Antibody variants against ribosomal protein L25

The binder covered a patch of strands and loops on ribosomal protein L25 (general stress protein Ctc) from Armatimonas, where hydrophobic side chains lay among lysines, aspartates and exposed backbone. All structures and effects on binding described here were a structure prediction model's presumably reasonable guesses, not measurements.

Target sequence: MENQPIPATLRAKHTHGALTRMRQSGQTAVSLSGKGMVPISLYIATADLESALLGKFGEEVQMTIGYDGTDYLTKLAQVDRHPISREIMTVSLQKLD

Starting antibody Fv: VH: EVQLVQSGAEVKKPGSSVKVSCKASGGSFNNYMISWVRQAPGQGLEWMGVIVLIYGTTNYAQKFQGRVTITADESTSTAYMELSSLRSEDTAVYYCARASLIEQKLAYWGQGTLVTVSS VL: NFMLTQPHSVSESPGKTVTISCTRSSGSIDDLRVQWYQQRPGSAPTTVIYENKNRPSGVPDRFSGSIDSSSNSASLTISGLKTEDEADYYCQSSESGFHIYVFGGGTKLTVL

The two are predicted to dock like this:
Amino acid sequence: MENQPIPATLRAKHTHGALTRMRQSGQTAVSLSGKGMVPISLYIATADLESALLGKFGEEVQMTIGYDGTDYLTKLAQVDRHPISREIMTVSLQKLD
Amino acid sequence: EVQLVQSGAEVKKPGSSVKVSCKASGGSFNNYMISWVRQAPGQGLEWMGVIVLIYGTTNYAQKFQGRVTITADESTSTAYMELSSLRSEDTAVYYCARASLIEQKLAYWGQGTLVTVSS
Amino acid sequence: NFMLTQPHSVSESPGKTVTISCTRSSGSIDDLRVQWYQQRPGSAPTTVIYENKNRPSGVPDRFSGSIDSSSNSASLTISGLKTEDEADYYCQSSESGFHIYVFGGGTKLTVL
Repeated sequence: MENQPIPATLRAKHTHGALTRMRQSGQTAVSLSGKGMVPISLYIATADLESALLGKFGEEVQMTIGYDGTDYLTKLAQVDRHPISREIMTVSLQKLD
Repeated sequence: EVQLVQSGAEVKKPGSSVKVSCKASGGSFNNYMISWVRQAPGQGLEWMGVIVLIYGTTNYAQKFQGRVTITADESTSTAYMELSSLRSEDTAVYYCARASLIEQKLAYWGQGTLVTVSS
Repeated sequence: NFMLTQPHSVSESPGKTVTISCTRSSGSIDDLRVQWYQQRPGSAPTTVIYENKNRPSGVPDRFSGSIDSSSNSASLTISGLKTEDEADYYCQSSESGFHIYVFGGGTKLTVL
């Protein structure tokens, strides 16, 4: 399997219900931050996030995301999971240089 | 083919206001930020403020706080900068410049709009 | 708030190398991402370096950017100088809030 960039889509600010509908359609809310940048809100396919986390225990998780025609190396800063279902609810990524 | 096209030059009297437009083409309008930067004759670049298009949020340089208003209209893909209470020292070329939300570079610049403030 | 300080002017002969500095007044340069712009007379600025060292497509590799933590500065280096490189050069960055952009005062490069 080639290491392909994970596509990311910009998301507008949404109500709680909109985030749930996107999650149910296989998209996870992601926050991206970095030095000197505006924090931005993205959607990434839930399957891609779960695949990137598979088998990672205490390890730094890095992923390359594709946005607006450019690839960005990021690291996982935080994962928020539903307390009962353990589904990924949101993810925080930090852009690396 | 990213292009930022600004409105034409203006001559204004002290105490009035000017509103400069910046029409963006290429890419989805809301994916970007628009900054406004001015340059007085013979002087350097001076940042005035920014709008984050998808959120409509703005931030202004302290020097212009209270005098500058930056807005945008997604339906026309156009950003605006309005500067009020004009003085002769506001005579400058005003640029709009576009940046992605992730990278901080001002990658694309408008052609500039000369605003001359004289009595 | 911080300032970015550049020399007012630099000059060098064609074929040689010039370095333009950009010094941060307070706080560490390592906390910033620095952009460099070229402006020819009568024209809008164009980006030659972004995020310290990256070149946009179409910018020749004789343009390079660097950071020096010990002098708290960024530098633009132009090797193999050509007469077409004669222009004003500005560094730029933003505070941690990204809501405040800061430009250096500009450097006039003369190619003799």

Residues were numbered sequentially along each chain. At the start, heavy-chain I102 lay against target L32, M37, I40, Y67, Y72 and K95, while heavy-chain N31, I54 and L101 gathered around target L10. Light-chain R33 and E51 formed salt bridges with target D97 and K95, respectively.

The first candidate, E to N at heavy-chain position 103, was likely on par with the starting design. In CDR-H3, the glutamate had rested against target Y72 and hydrogen-bonded to it. The shorter asparagine kept the hydrogen bond without the packing, which suggested that a neutral polar group could serve here. The start remained the running best.

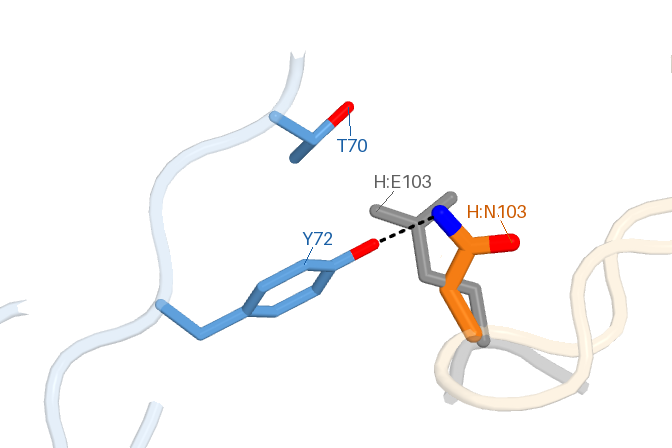
Heavy-chain E to N at position 103 near target T70 and Y72, with the old side chain gray, the new one orange and target residues blue. The close-ups each come from a single predicted structure, whose polar contacts are dashed; some don't hold up in repeat predictions, and the text doesn't count them.

The next candidate carried N to Y at heavy-chain position 31, and predicted binding was enhanced. This CDR-H1 asparagine had touched only target L10. Tyrosine kept that contact, extended across target Y67 and D68, and hydrogen-bonded to Y67 through its backbone. Its broad ring probably covered surface that the small amide had left exposed. This became the running best.

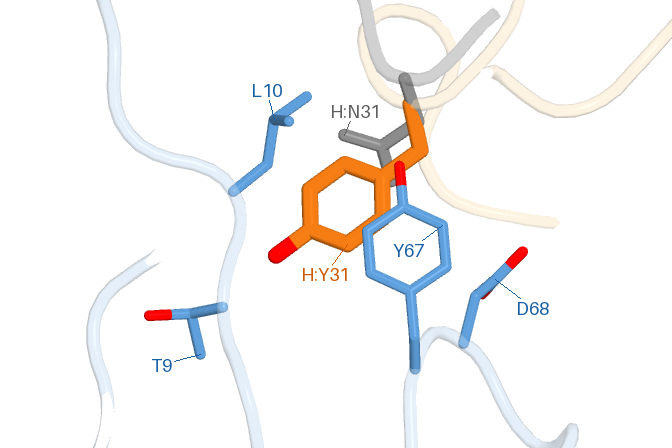
Heavy-chain N to Y at position 31, with target T9, L10, Y67 and D68.

For this binder, heavy-chain Y to A at position 31, Y to I at 55 and E to L at 103, with light-chain R to L at 33, were predicted to hinder binding severely. The model could not place the candidate reliably, so its contacts were unknown. The swaps removed the ring lying over target L10, Y67 and D68, along with partners for target K13, Y72 and D97. No single loss could be blamed, and none of the swaps was kept.

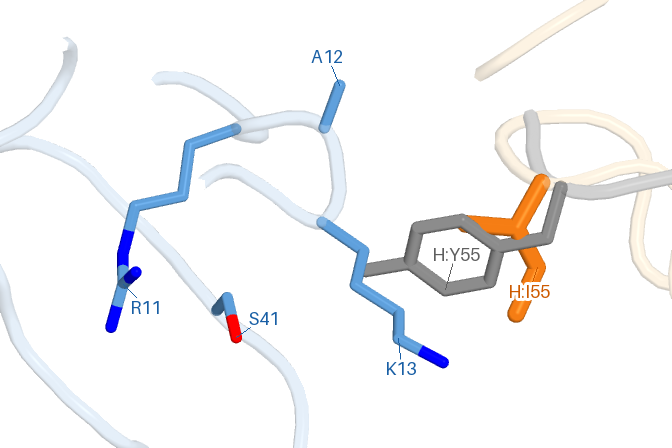
Heavy-chain Y to I at position 55, overlaid on the earlier pose beside target R11, A12, K13 and S41.

With heavy-chain Y to R at position 32 and L to I at 101, plus light-chain D to N at 30 and E to R at 51, the modelled binder appeared to fall far short of the running best. No dependable complex emerged. The original residues had met target D68, the L10 and I40 pair, K35 and K95, respectively. Turning the acid opposite target K95 into a base could have caused repulsion, but that swap was never isolated. The set was dropped.

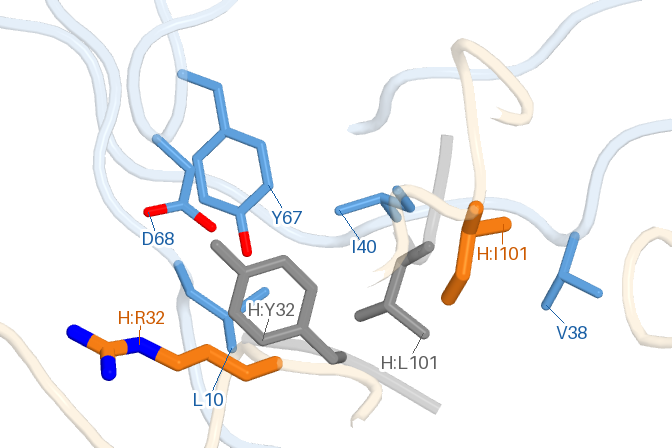
Heavy-chain L to I at position 101 and Y to R at 32, with target L10, V38, I40, Y67 and D68.

Following Q to Y at heavy-chain position 104, the binder was expected to hold the target about as tightly as the running best. The CDR-H3 glutamine had touched target G36 and hydrogen-bonded to its backbone. Tyrosine instead leaned on target M37 and bonded to the backbone of V38. Meanwhile, heavy-chain Y31 reached target T9, and heavy-chain I102 lost M37. Gains and losses seemed to cancel, and glutamine stayed.

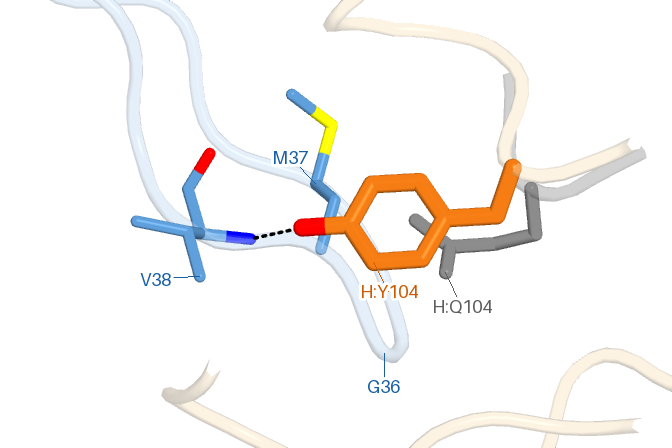
Heavy-chain Q to Y at position 104, with target G36, M37 and V38.

The variant with Y to D at heavy-chain position 55 was predicted to be a stronger binder than the running best. The CDR-H2 tyrosine had lain against target K13, whereas aspartate made no lasting contact. Elsewhere, heavy-chain S28 gained side-chain and backbone hydrogen bonds to target D68. A small shift in pose, or longer-range attraction to target R11 and K13, might have accounted for the gain. The swap was carried forward.

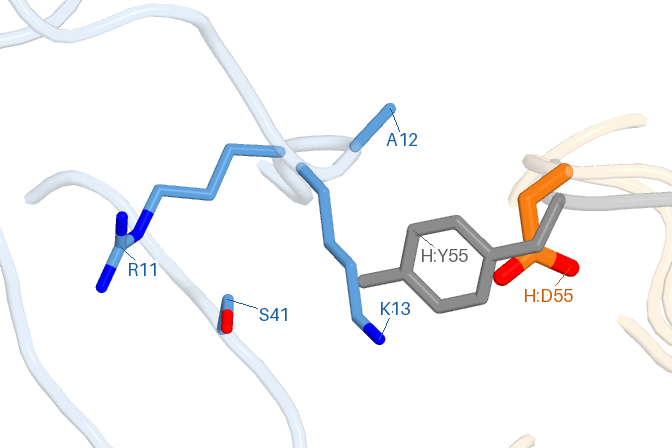
Heavy-chain Y to D at position 55, with target R11, A12, K13 and S41.

On this new background, Q to Y at heavy-chain position 104 likely made a far poorer binder than the running best. Glutamine had still bonded to the backbone of target G36, but the tyrosine candidate had no trustworthy placement. Only heavy-chain D55 distinguished it from the earlier candidate with this swap, and the contacts did not explain the difference. Glutamine again stayed.

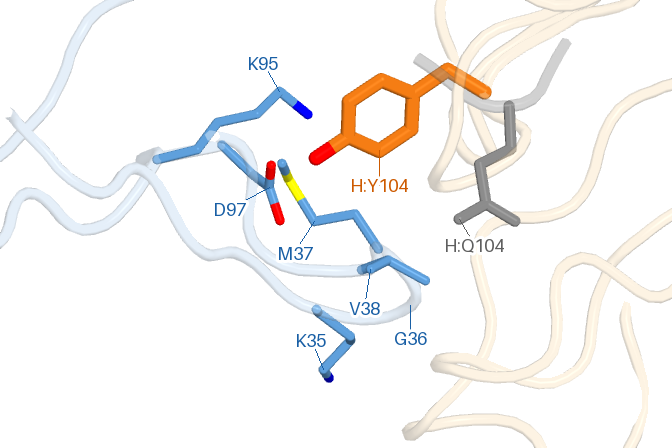
Heavy-chain Q to Y at position 104, overlaid on the earlier pose beside target K35, G36, M37, V38, K95 and D97.

Another candidate combined heavy-chain S to Y at position 28, Y to L at 31, E to F at 103 and Q to H at 104, and computed binding was greatly diminished. The old residues had hydrogen-bonded to target D68, L10, Y67, Y72 and G36, while the new ones could not be located with confidence. Disturbing polar contacts in CDR-H1 and CDR-H3 together was a plausible cause. The running best stood.

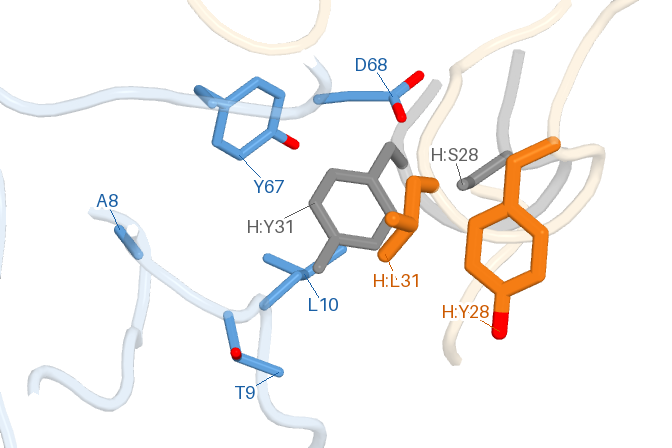
Heavy-chain Y to L at position 31 and S to Y at 28, overlaid on the earlier pose beside target A8, T9, L10, Y67 and D68.

On its own, S to T at heavy-chain position 28 was predicted to hinder binding. Serine had held target D68 through both its hydroxyl and its backbone, and threonine kept no stable contact. Although threonine also offered a hydroxyl, its extra methyl group may have spoiled the local geometry. Serine was retained.

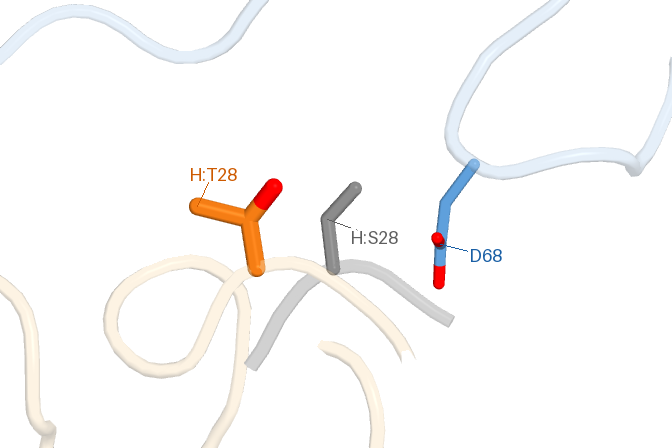
Heavy-chain S to T at position 28, with target D68.

With heavy-chain Q to Y at position 104 and light-chain N to K at 54, S to L at 94 and F to E at 98 in place, the modelled binder appeared to outbind the running best. Heavy-chain Y104 again traded target G36 for M37 and the V38 backbone. Light-chain position 54 in CDR-L2, previously out of contact, now put a positive charge near target K95, normally an unfavorable pairing. In CDR-L3, light-chain position 94 went from grazing target G36 to grazing V38, and position 98 still only brushed V38.

Light-chain R33 also gained contact with target M37, while heavy-chain S28 lost its bonds to target D68 and heavy-chain Y31 lost its backbone bond to target Y67. These mixed changes did not clearly explain the improvement, and no swap could take sole credit. All four passed into the new running best.

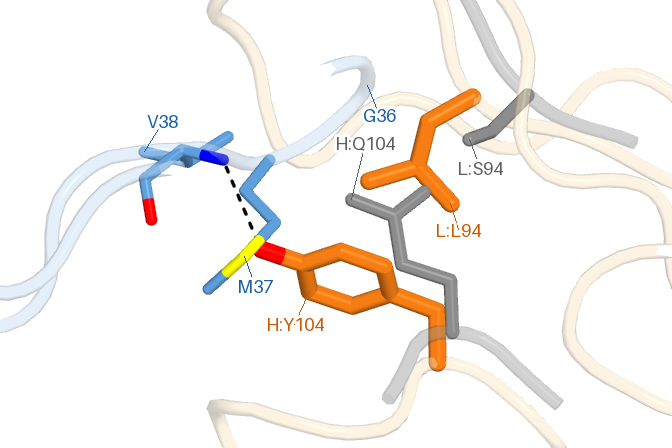
Heavy-chain Q to Y at position 104 and light-chain S to L at 94, with target G36, M37 and V38.

Following Y to I at heavy-chain position 32, the binder was expected to bind less tightly. This CDR-H1 tyrosine had pressed against target D68 and hydrogen-bonded to it. Isoleucine, shorter and without a hydroxyl, did neither, so the position seemed to need reach, a hydrogen-bond donor or both. Tyrosine stayed.

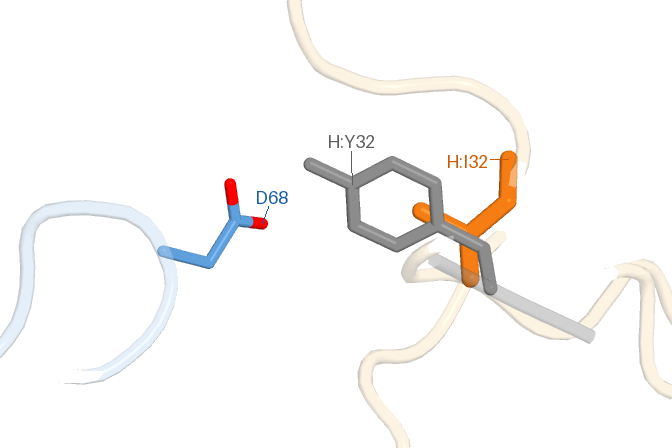
Heavy-chain Y to I at position 32, with target D68.

The variant with Y to A at heavy-chain position 104 was about level with the running best in predicted binding. Alanine gave up both the contact with target M37 and the bond to the V38 backbone, with nothing in their place. Those interactions, however convincing they looked, apparently added little on this background. The running best kept its tyrosine.

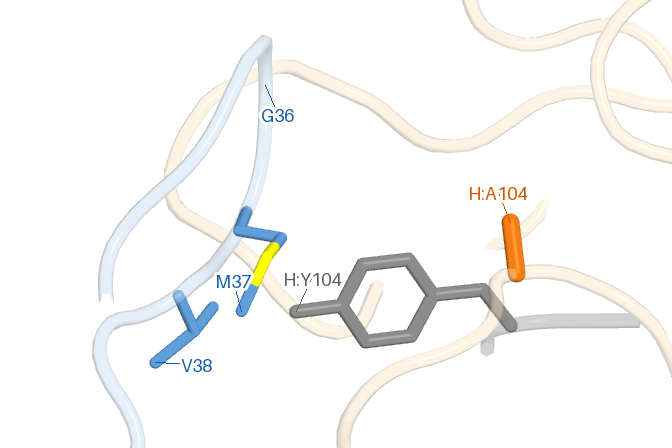
Heavy-chain Y to A at position 104, with target G36, M37 and V38.

The swap of D to E at light-chain position 30 likely left the binder on par with the running best. The CDR-L1 aspartate had only skimmed target K35, whereas glutamate hydrogen-bonded to it through its own backbone. The charge was unchanged, and a bond to a flexible lysine may have offered little over bonding to water. The swap was not adopted.

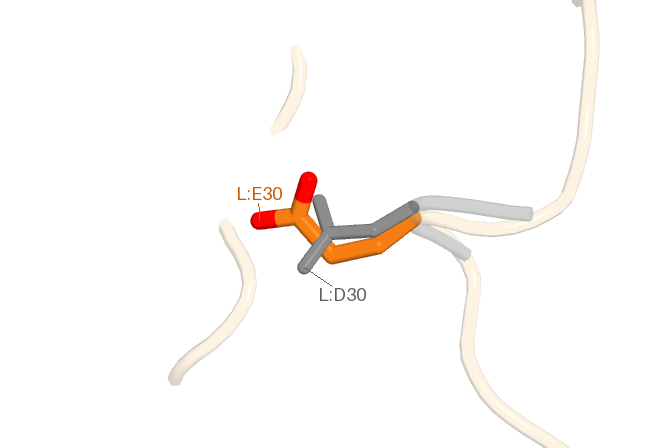
Light-chain D to E at position 30, with no target residue near enough to be drawn.

The next candidate carried heavy-chain Y to N at position 31 and Y to D at 104, with light-chain R to Y at 33 and L to N at 94, and predicted binding was sharply diminished. Heavy-chain N31 made a backbone bond to target Y67 but lacked the ring's packing and its bond to target L10. Heavy-chain D104 scarcely reached target V38, and light-chain N94 fell out of contact.

Light-chain Y33 did gain hydrogen bonds to target K35, G36 and D97, and light-chain L32 settled against target G36 and M37. Those additions evidently failed to compensate. The loss of heavy-chain Y31 was a plausible contributor, though not separable here, and the set was discarded.

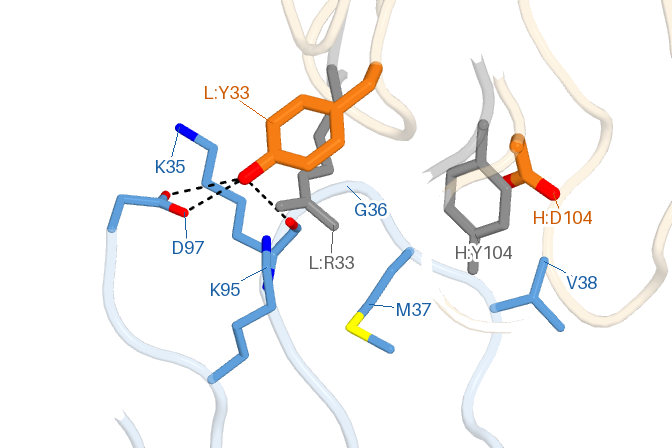
Light-chain R to Y at position 33 and heavy-chain Y to D at 104, with target K35, G36, M37, V38, K95 and D97.

By itself, Y to H at heavy-chain position 31 was computed to hinder binding. Tyrosine had covered target L10, Y67 and D68 and bonded to the L10 backbone. Histidine offered only a bond from its own backbone to target Y67, as asparagine just had. A smaller, more polar ring was apparently no substitute, and tyrosine remained.

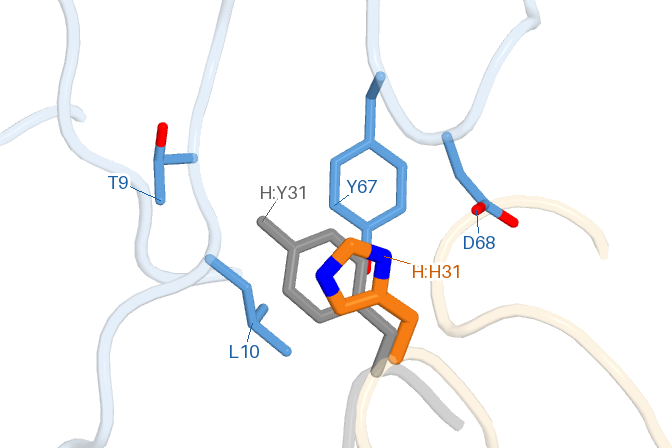
Heavy-chain Y to H at position 31, with target T9, L10, Y67 and D68.

With heavy-chain I to T at position 54 and E to M at 103, plus light-chain D to I at 30 and L to Y at 94, the modelled binder appeared to underperform the running best by a wide margin. Its position on the target was uncertain. Threonine reduced the hydrophobic surface facing target L10 and A12, and methionine was a poor hydrogen-bond partner for target Y72. The replaced light-chain residues had only grazed target K35 and V38. The cause remained unresolved, and nothing was kept.

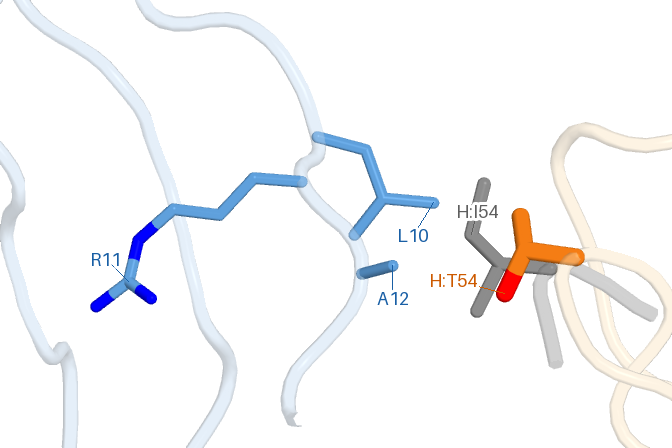
Heavy-chain I to T at position 54, overlaid on the earlier pose beside target L10, R11 and A12.

The best design overall differed from the start by heavy-chain Y31, D55 and Y104 and light-chain K54, L94 and E98. It was predicted to bind far better than the start, with a confidently modelled interface.

Its sequence: VH: EVQLVQSGAEVKKPGSSVKVSCKASGGSFNYYMISWVRQAPGQGLEWMGVIVLIDGTTNYAQKFQGRVTITADESTSTAYMELSSLRSEDTAVYYCARASLIEYKLAYWGQGTLVTVSS VL: NFMLTQPHSVSESPGKTVTISCTRSSGSIDDLRVQWYQQRPGSAPTTVIYENKKRPSGVPDRFSGSIDSSSNSASLTISGLKTEDEADYYCQSLESGEHIYVFGGGTKLTVL

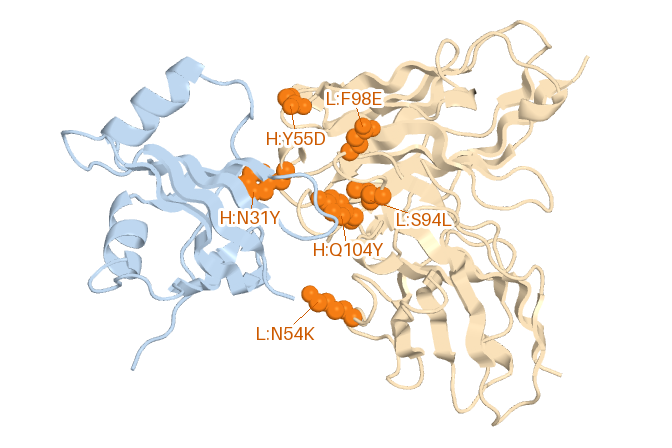
The whole final complex, with the target pale blue, the binder pale orange and side chains that differ from the start as orange spheres.

The predictions most clearly favored tyrosines at heavy-chain positions 31 and 32, pairing broad rings with hydrogen bonds around target L10, Y67 and D68. They also preferred aspartate to tyrosine at heavy-chain 55, and accepted either glutamate or asparagine at heavy-chain 103 opposite target Y72. Hydrophobic heavy-chain I54, L101 and I102 carried much of the modelled packing, and light-chain E51 paired with target K95, although none was tested alone. Heavy-chain 104 depended on its background, and the retained light-chain swaps were supported only as part of a group.

The predictions argued against smaller side chains at heavy-chain 31 and 32, threonine at heavy-chain 28, and combinations that stripped away several polar partners at once. Overall, they favored a binder that covered the target's hydrophobic patch while keeping hydrogen-bond partners for target D68 and Y72.